Side-chain swaps in a minibinder for carbon monoxide dehydrogenase subunit G

The target is carbon monoxide dehydrogenase subunit G from Xanthomonadales.

Target sequence: MGIRLVARQRFAVPIAEVFALCTDAQRFPAVFPGYGPIPAIRRIVLDGPLAVGSRRQIHNSDGSILDETIHVLQPPLRHAYRLSGFRAPFAWLVRQGEADWQLQPDGDGCSVEWSYLFEPVSALARPFAGLLLRGFMQPAMQRCLGCMQQALAATR

Starting binder: QKSPFSDAEFDEFFELMKEIFEMAEGNEELQREIREAVERVEESGDFDEEMRELMKAMRKLLEKYKRKRRRR

All structures here are computed rather than measured, as is every verdict on whether a swap helps, hurts or leaves binding alone.

The binder mutant combining Phe21Tyr and Ile34Lys is expected to be a far weaker binder than the starting design. Phe21 originally lies against the target's Leu93, Leu124, Ala125 and Phe128, and Ile34 against Leu124 and Phe128. The mutant cannot be placed reliably, so its contacts are unknown. A hydroxyl and a charge both seem poorly suited to this greasy patch, though either could be responsible.

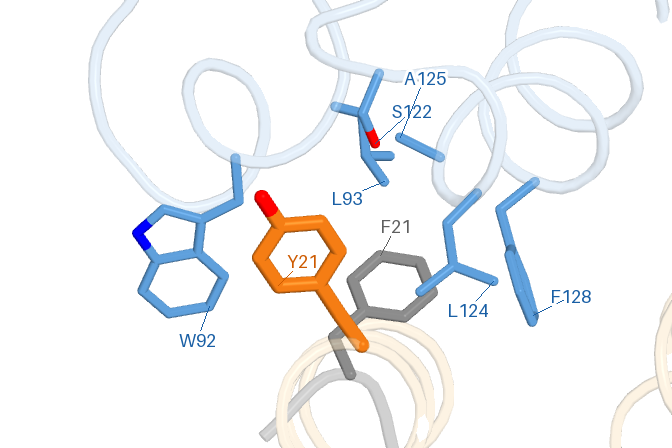
Phe21Tyr near target Leu93, Leu124, Ala125 and Phe128, with the old side chain gray, the new one orange and target residues blue. Each close-up shows one of several predicted models, with close polar atoms joined by dashes; some don't hold up in repeat predictions, and the text doesn't count them.

Phe21Leu on its own is predicted to boost binding. Leucine keeps the target's Leu124, Ala125 and Phe128 but gives up Leu93, and binder Phe13 loses Phe128. Since contacts are shed, the gain may reflect an easier fit for a smaller, still nonpolar side chain. This mutant becomes the working design.

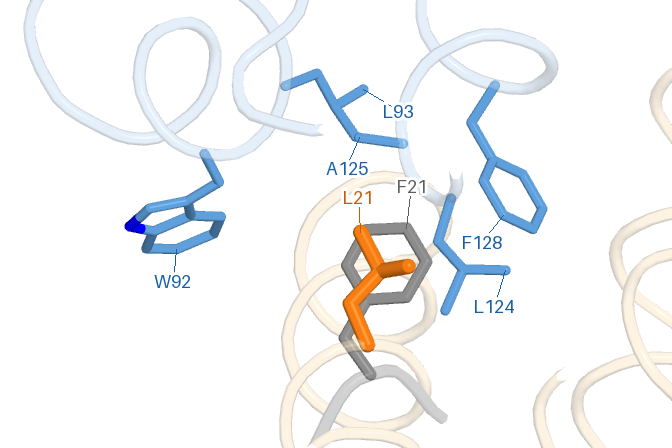
Phe21Leu beside target Leu93, Leu124, Ala125 and Phe128.

With Phe10Tyr, Glu15Leu and Lys18Val, the design is less likely to bind, by the model. Phe10 touches the target's Gly36, Pro37 and Phe136, whereas tyrosine holds only Pro37. Val18 still meets the target's Trp92, but Leu15 and binder Phe14 let go of it. Looser packing at either site could explain the drop, and the swaps are discarded.

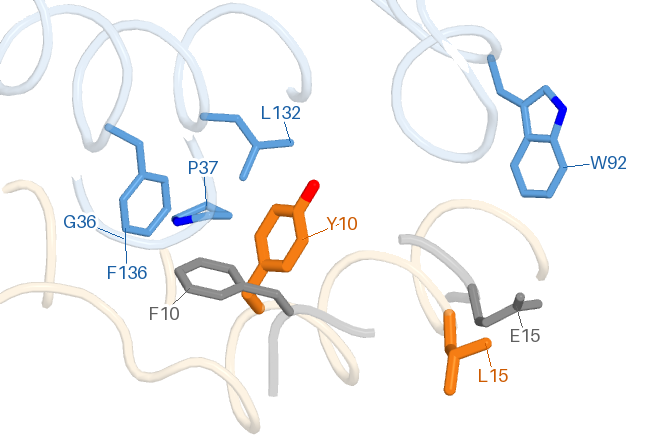
Phe10Tyr and Glu15Leu with target Gly36, Pro37, Trp92 and Phe136.

Pairing Gln1Ile with Glu50Leu is predicted to diminish binding. Ile1 only grazes the target's Tyr35, as glutamine does, and now brushes Arg143, while position 50 rests on the target's Leu131 either way. Removing a negative charge near the target's Arg134 might cost something, but binder Glu42 gains a salt bridge to that arginine, so the contacts give no clear explanation. Neither swap stays.

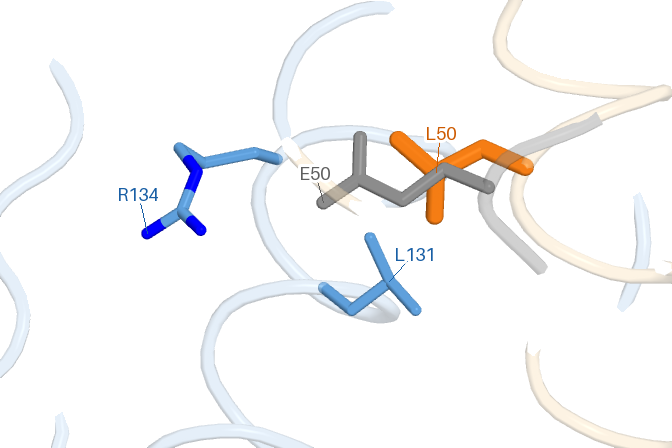
Glu50Leu near target Leu131 and Arg134.

Phe13Asn, Val38Thr and Phe47Met together make what is expected to be a much weaker binder, with no dependable placement on the target. In the working design, Phe13 skims the target's Leu93, Phe128 and Leu132, Val38 sits on Pro127, and Phe47 covers Leu131, Gly135 and Phe136. Two swaps bring polar groups to a nonpolar face, a plausible liability, but none is tested alone. All are dropped.

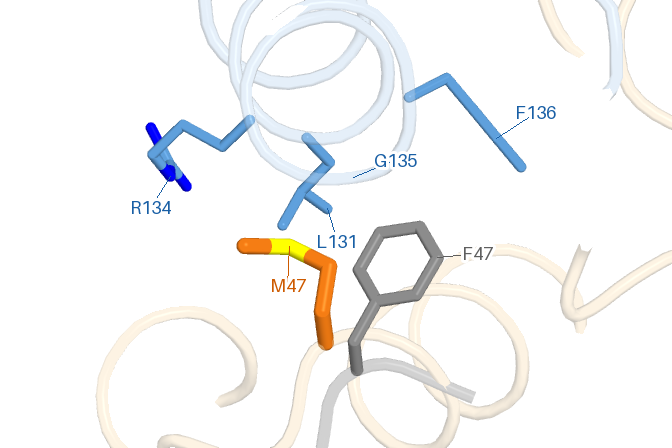
Phe47Met beside target Leu131, Gly135 and Phe136.

The mutant carrying Phe10Ile, Phe14Ile and Gln31Asn is predicted to bind about as well as the working design. Ile10 keeps the target's Pro37 and Phe136 but not Gly36, Ile14 keeps Pro89 and Trp92 but not Leu93 or Leu132, and Asn31 still touches Leu124. Binder Phe13 settles against the target's Leu131 and Leu132, perhaps making up for the missing rings. The working design stands.

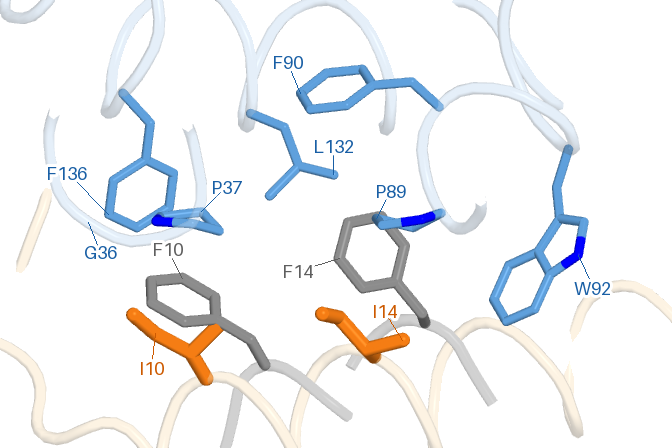
Phe14Ile and Phe10Ile with target Pro37, Pro89, Trp92, Leu132 and Phe136.

Ile34Val with Met51Leu makes the design more likely to bind, by the model. Valine retains the target's Phe128 while releasing Leu124, and position 51 switches from the target's Leu131 to Phe136. Binder Met17 also picks up the target's Trp92 and Leu93, although Phe14 loses Trp92. The compact, branched side chains may seat the helices better, but the credit belongs to the pair, and both enter the working design.

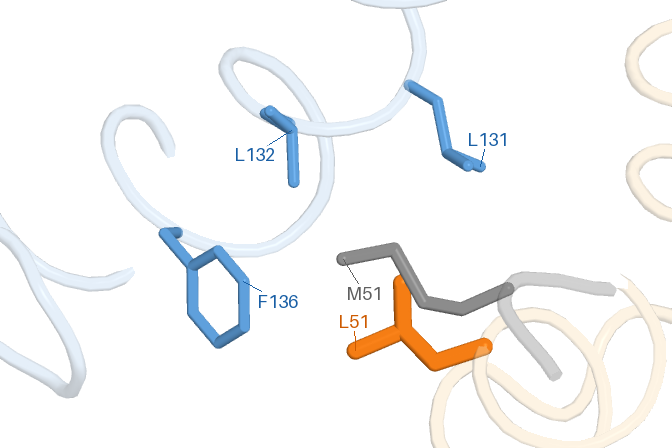
Met51Leu among target Leu131, Leu132 and Phe136.

Leu30Ala is expected to give a weaker binder, and is not kept. Neither side chain makes lasting contact with the target, yet binder Leu54 loses the target's Phe128 while binder Val41 gains Leu131. The effect is presumably indirect, with Leu30 helping to brace the binder's own helices.

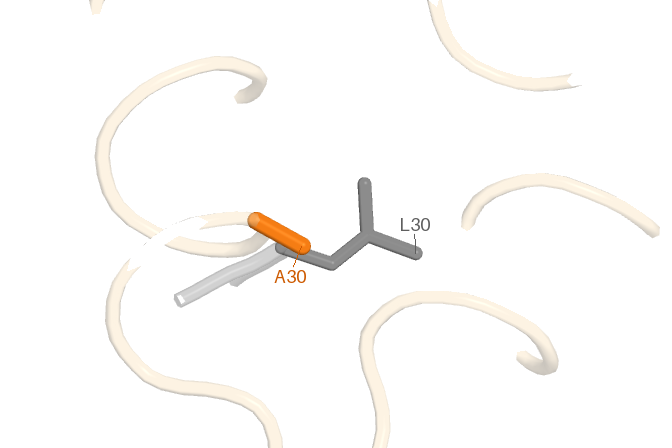
Leu30Ala, with no target residue close enough to draw.

Combining Val34Phe and Glu42Trp is predicted to diminish binding sharply. Phe34 adds the target's Pro127 to its contact with Phe128. Trp42 spreads over the target's Gly130, Leu131 and Arg134, but forfeits glutamate's salt bridge to Arg134, and binder Leu54 shifts from Phe128 to Leu131. Crowding, the lost charge pair or both may outweigh the added surface, so the working design is unchanged.

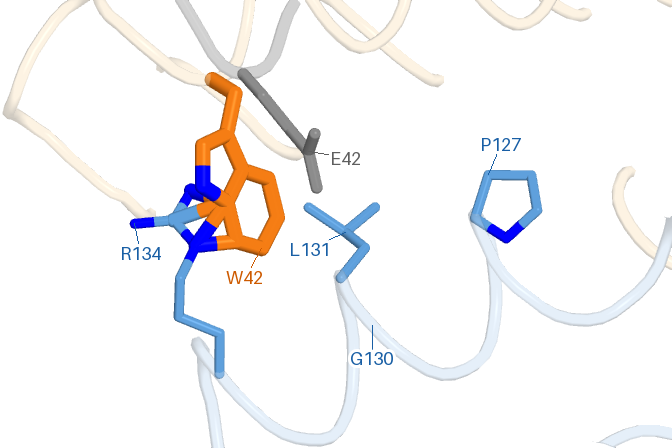
Glu42Trp against target Gly130, Leu131 and Arg134.

The mutant with Phe5Ile, Phe10Met and Met17Ile is expected to be a stronger binder. Position 5 has no persistent partner before or after, Met10 keeps the target's Pro37 and Phe136, and Ile17 holds Leu93 and Phe128 while leaving Trp92, which binder Phe14 regains. Binder Leu21 and Leu54 lose the target's Phe128, so the contacts do not readily account for the gain. All three swaps are carried forward.

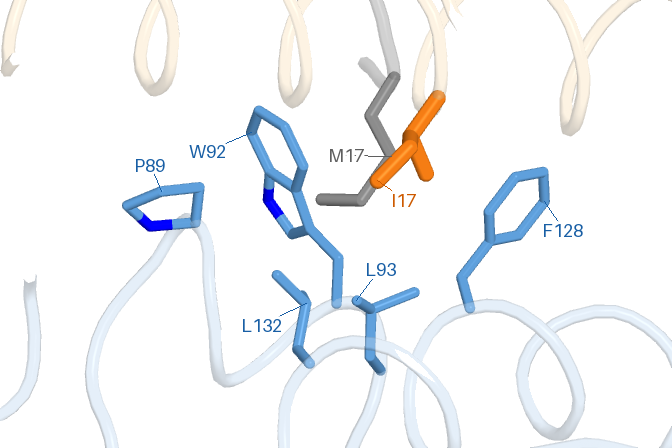
Met17Ile with target Trp92, Leu93 and Phe128.

Ala24Asn leaves predicted binding essentially unchanged. Alanine rests against the target's Leu124, which asparagine only brushes, while binder Ile20 and Leu30 close in on that leucine. Position 24 appears peripheral enough for its neighbors to compensate. The working design keeps alanine.

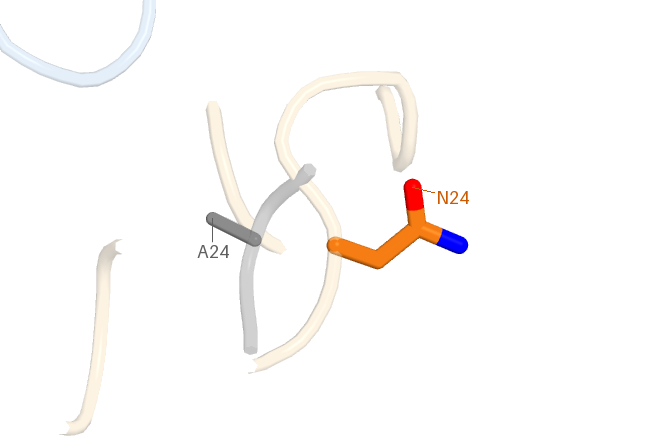
Ala24Asn, with the old binder laid onto the new pose and no target residue close enough to draw.

Reversing an earlier swap with Ile17Met makes the design about equally likely to bind, by the model. Methionine adds the target's Trp92 to Leu93 and Phe128, but binder Phe14 gives up Trp92 and Leu132, so the two positions seem to trade coverage. This suggests that the earlier gain owes more to position 5, position 10 or both. Ile17 stays.

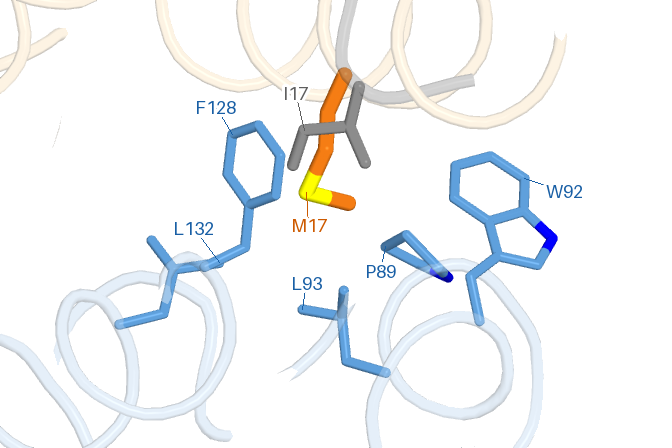
Ile17Met with target Trp92, Leu93, Phe128 and Leu132.

Together, Ile17Phe, Ala24Ile and Gln31Met are predicted to diminish binding greatly. Phe17 reaches beyond the target's Leu93 and Phe128 to Trp92, Leu124 and Ala125, yet Ile24 and Met31 have only a glancing hold on Leu124, and binder Ile20 loses Phe128. The ring may prop its neighbors away from the surface, although the other swaps could contribute. None is retained.

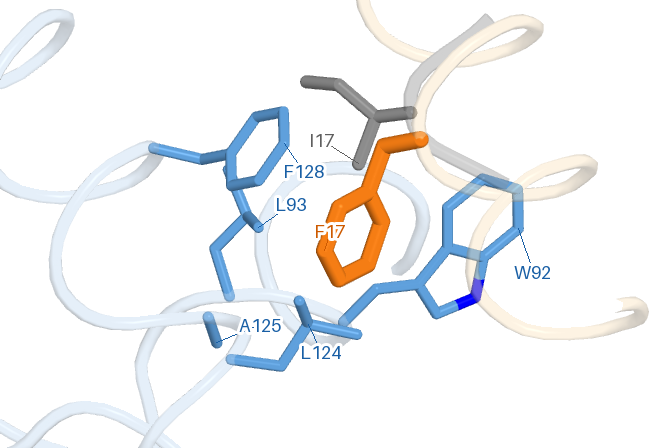
Ile17Phe among target Trp92, Leu93, Leu124, Ala125 and Phe128.

A design bearing Phe14Met, Lys18Leu and Val34Lys is far less likely to bind, by the model, and is set aside. Met14 keeps the target's Pro89 and Leu132 but loses Trp92, which position 18 still touches. Lys34 stays against the target's Phe128 and forms a hydrogen bond to the backbone of Leu124. That bond may not repay burying a charge; both mutants containing Lys34 fare badly, though it never appears alone.

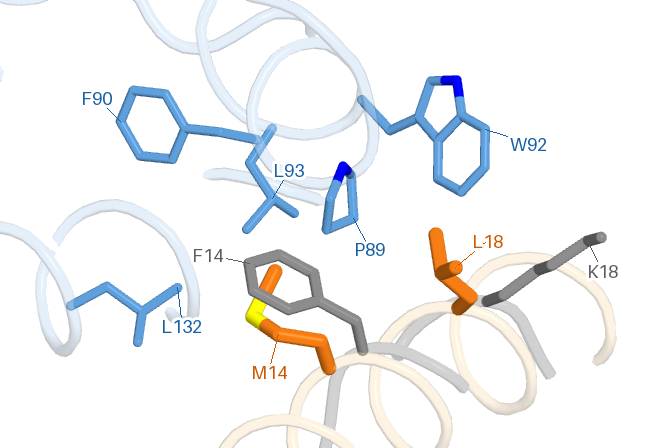
Phe14Met and Lys18Leu near target Pro89, Trp92 and Leu132.

Leu21Val, Gln31Leu and Phe47Leu yield what is expected to be a much weaker binder. Positions 21 and 31 still meet the target's Leu124, and Leu47 has the same partners as phenylalanine: Leu131, Gly135 and Phe136. The contacts do not explain the loss or point to any one swap, and the working design stands.

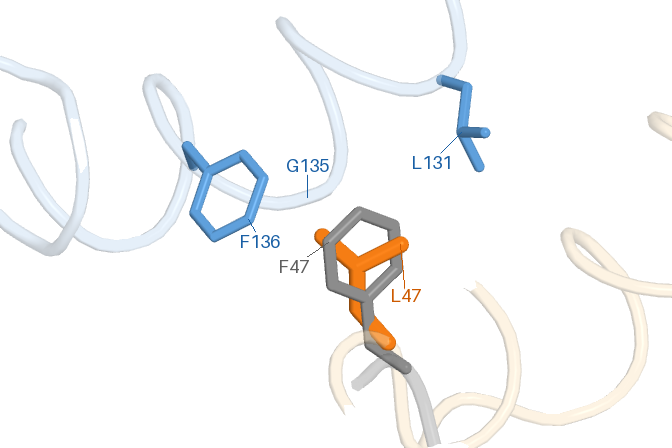
Phe47Leu beside target Leu131, Gly135 and Phe136.

Phe47Ile alone is predicted to boost binding. Isoleucine preserves the contacts with the target's Leu131, Gly135 and Phe136, while binder Phe14 gains Leu93, Val34 gains Leu124 and Glu50 gains Leu131. Its compact shape may let the whole face settle closer. Leucine and methionine appear here only alongside other swaps, so whether isoleucine's particular branching matters remains open. Ile47 joins the working design.

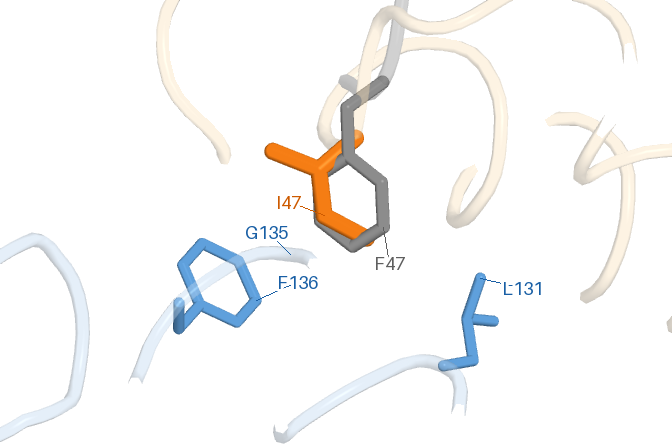
Phe47Ile beside target Leu131, Gly135 and Phe136.

Lys66Arg is expected to make the binder neither stronger nor weaker. Both side chains are long and positive, and neither engages the target consistently, which fits a neutral result. Lysine remains.

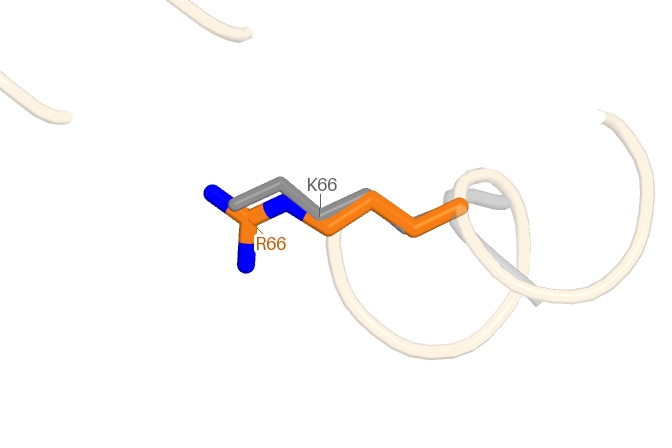
Lys66Arg, with no target residue close enough to draw.

By the model, Met10Ile makes the design less likely to bind. Isoleucine touches the target's Pro37 as well as Phe136, but binder Ile20 loses Phe128, Gln31 loses Leu124 and Glu42 loses its packing against Leu131. A stiffer side chain may shift the binder in this setting, although Ile10 is tolerated in the earlier mutant that also carries Ile14 and Asn31. Methionine is kept.

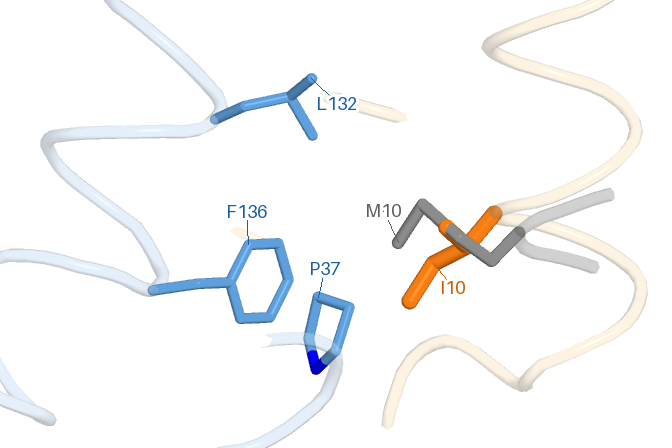
Met10Ile near target Pro37, Leu132 and Phe136.

Pro4Thr with Gln31Glu is predicted to diminish binding, and the pair is left out. Position 4 stays clear of the target, while Glu31 only skims the target's Leu124, where glutamine sits snugly. Binder Glu42 also loses the target's Leu131 and its salt bridge to Arg134. A charge beside leucine may be unwelcome, though removing proline could also alter the binder's loop.

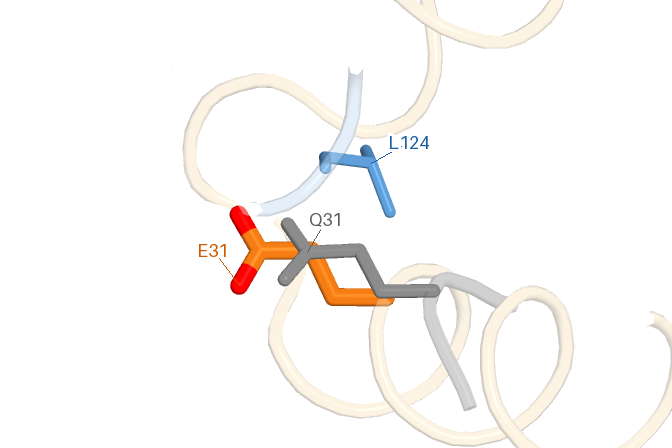
Gln31Glu beside target Leu124.

The best design overall carries Phe5Ile, Phe10Met, Met17Ile, Phe21Leu, Ile34Val, Phe47Ile and Met51Leu. It has a confidently modelled interface and is expected to be a far stronger binder than the starting design.

Final binder: QKSPISDAEMDEFFELIKEILEMAEGNEELQREVREAVERVEESGDIDEELRELMKAMRKLLEKYKRKRRRR

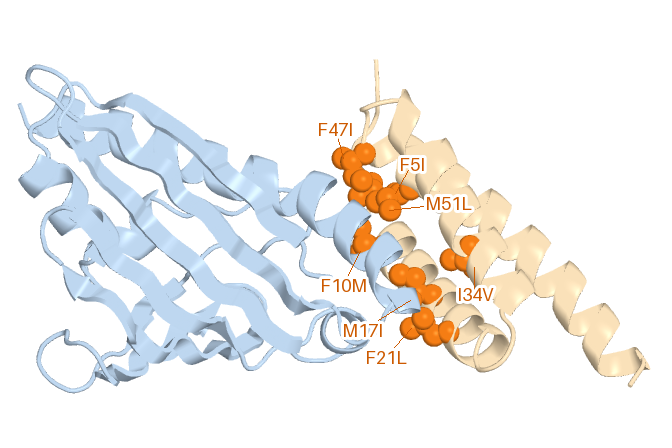
The final complex, with the target pale blue, the binder pale orange and side chains that differ from the start as orange spheres.

The predictions favor a largely nonpolar face built from moderately sized side chains. The target's Phe128 is central, surrounded by binder Ile17, Ile20, Val34, Val38, Leu54 and Met58. Binder Phe14 spans the target's Pro89, Phe90, Trp92, Leu93 and Leu132, with Lys18 alongside Trp92, while Leu21 and Gln31 cover Leu124. Binder Ile47 and Leu51 meet the target's Leu131 and Phe136, Met10 joins them on Phe136, and Glu42 supplies a salt bridge to Arg134.

The clearest predicted preferences, from single swaps, are leucine over phenylalanine at binder position 21, isoleucine over phenylalanine at 47, methionine over isoleucine at 10 in the final setting, and leucine over alanine at the supporting position 30. Position 17 accepts isoleucine or methionine. With less certainty, because the swaps come in groups, the predictions argue against charge at 31 or 34, polar groups at 13, 21 or 38, aromatic rings at 17 or 34, and losing Glu42. They favor a close fit over bulk that merely touches more of the target.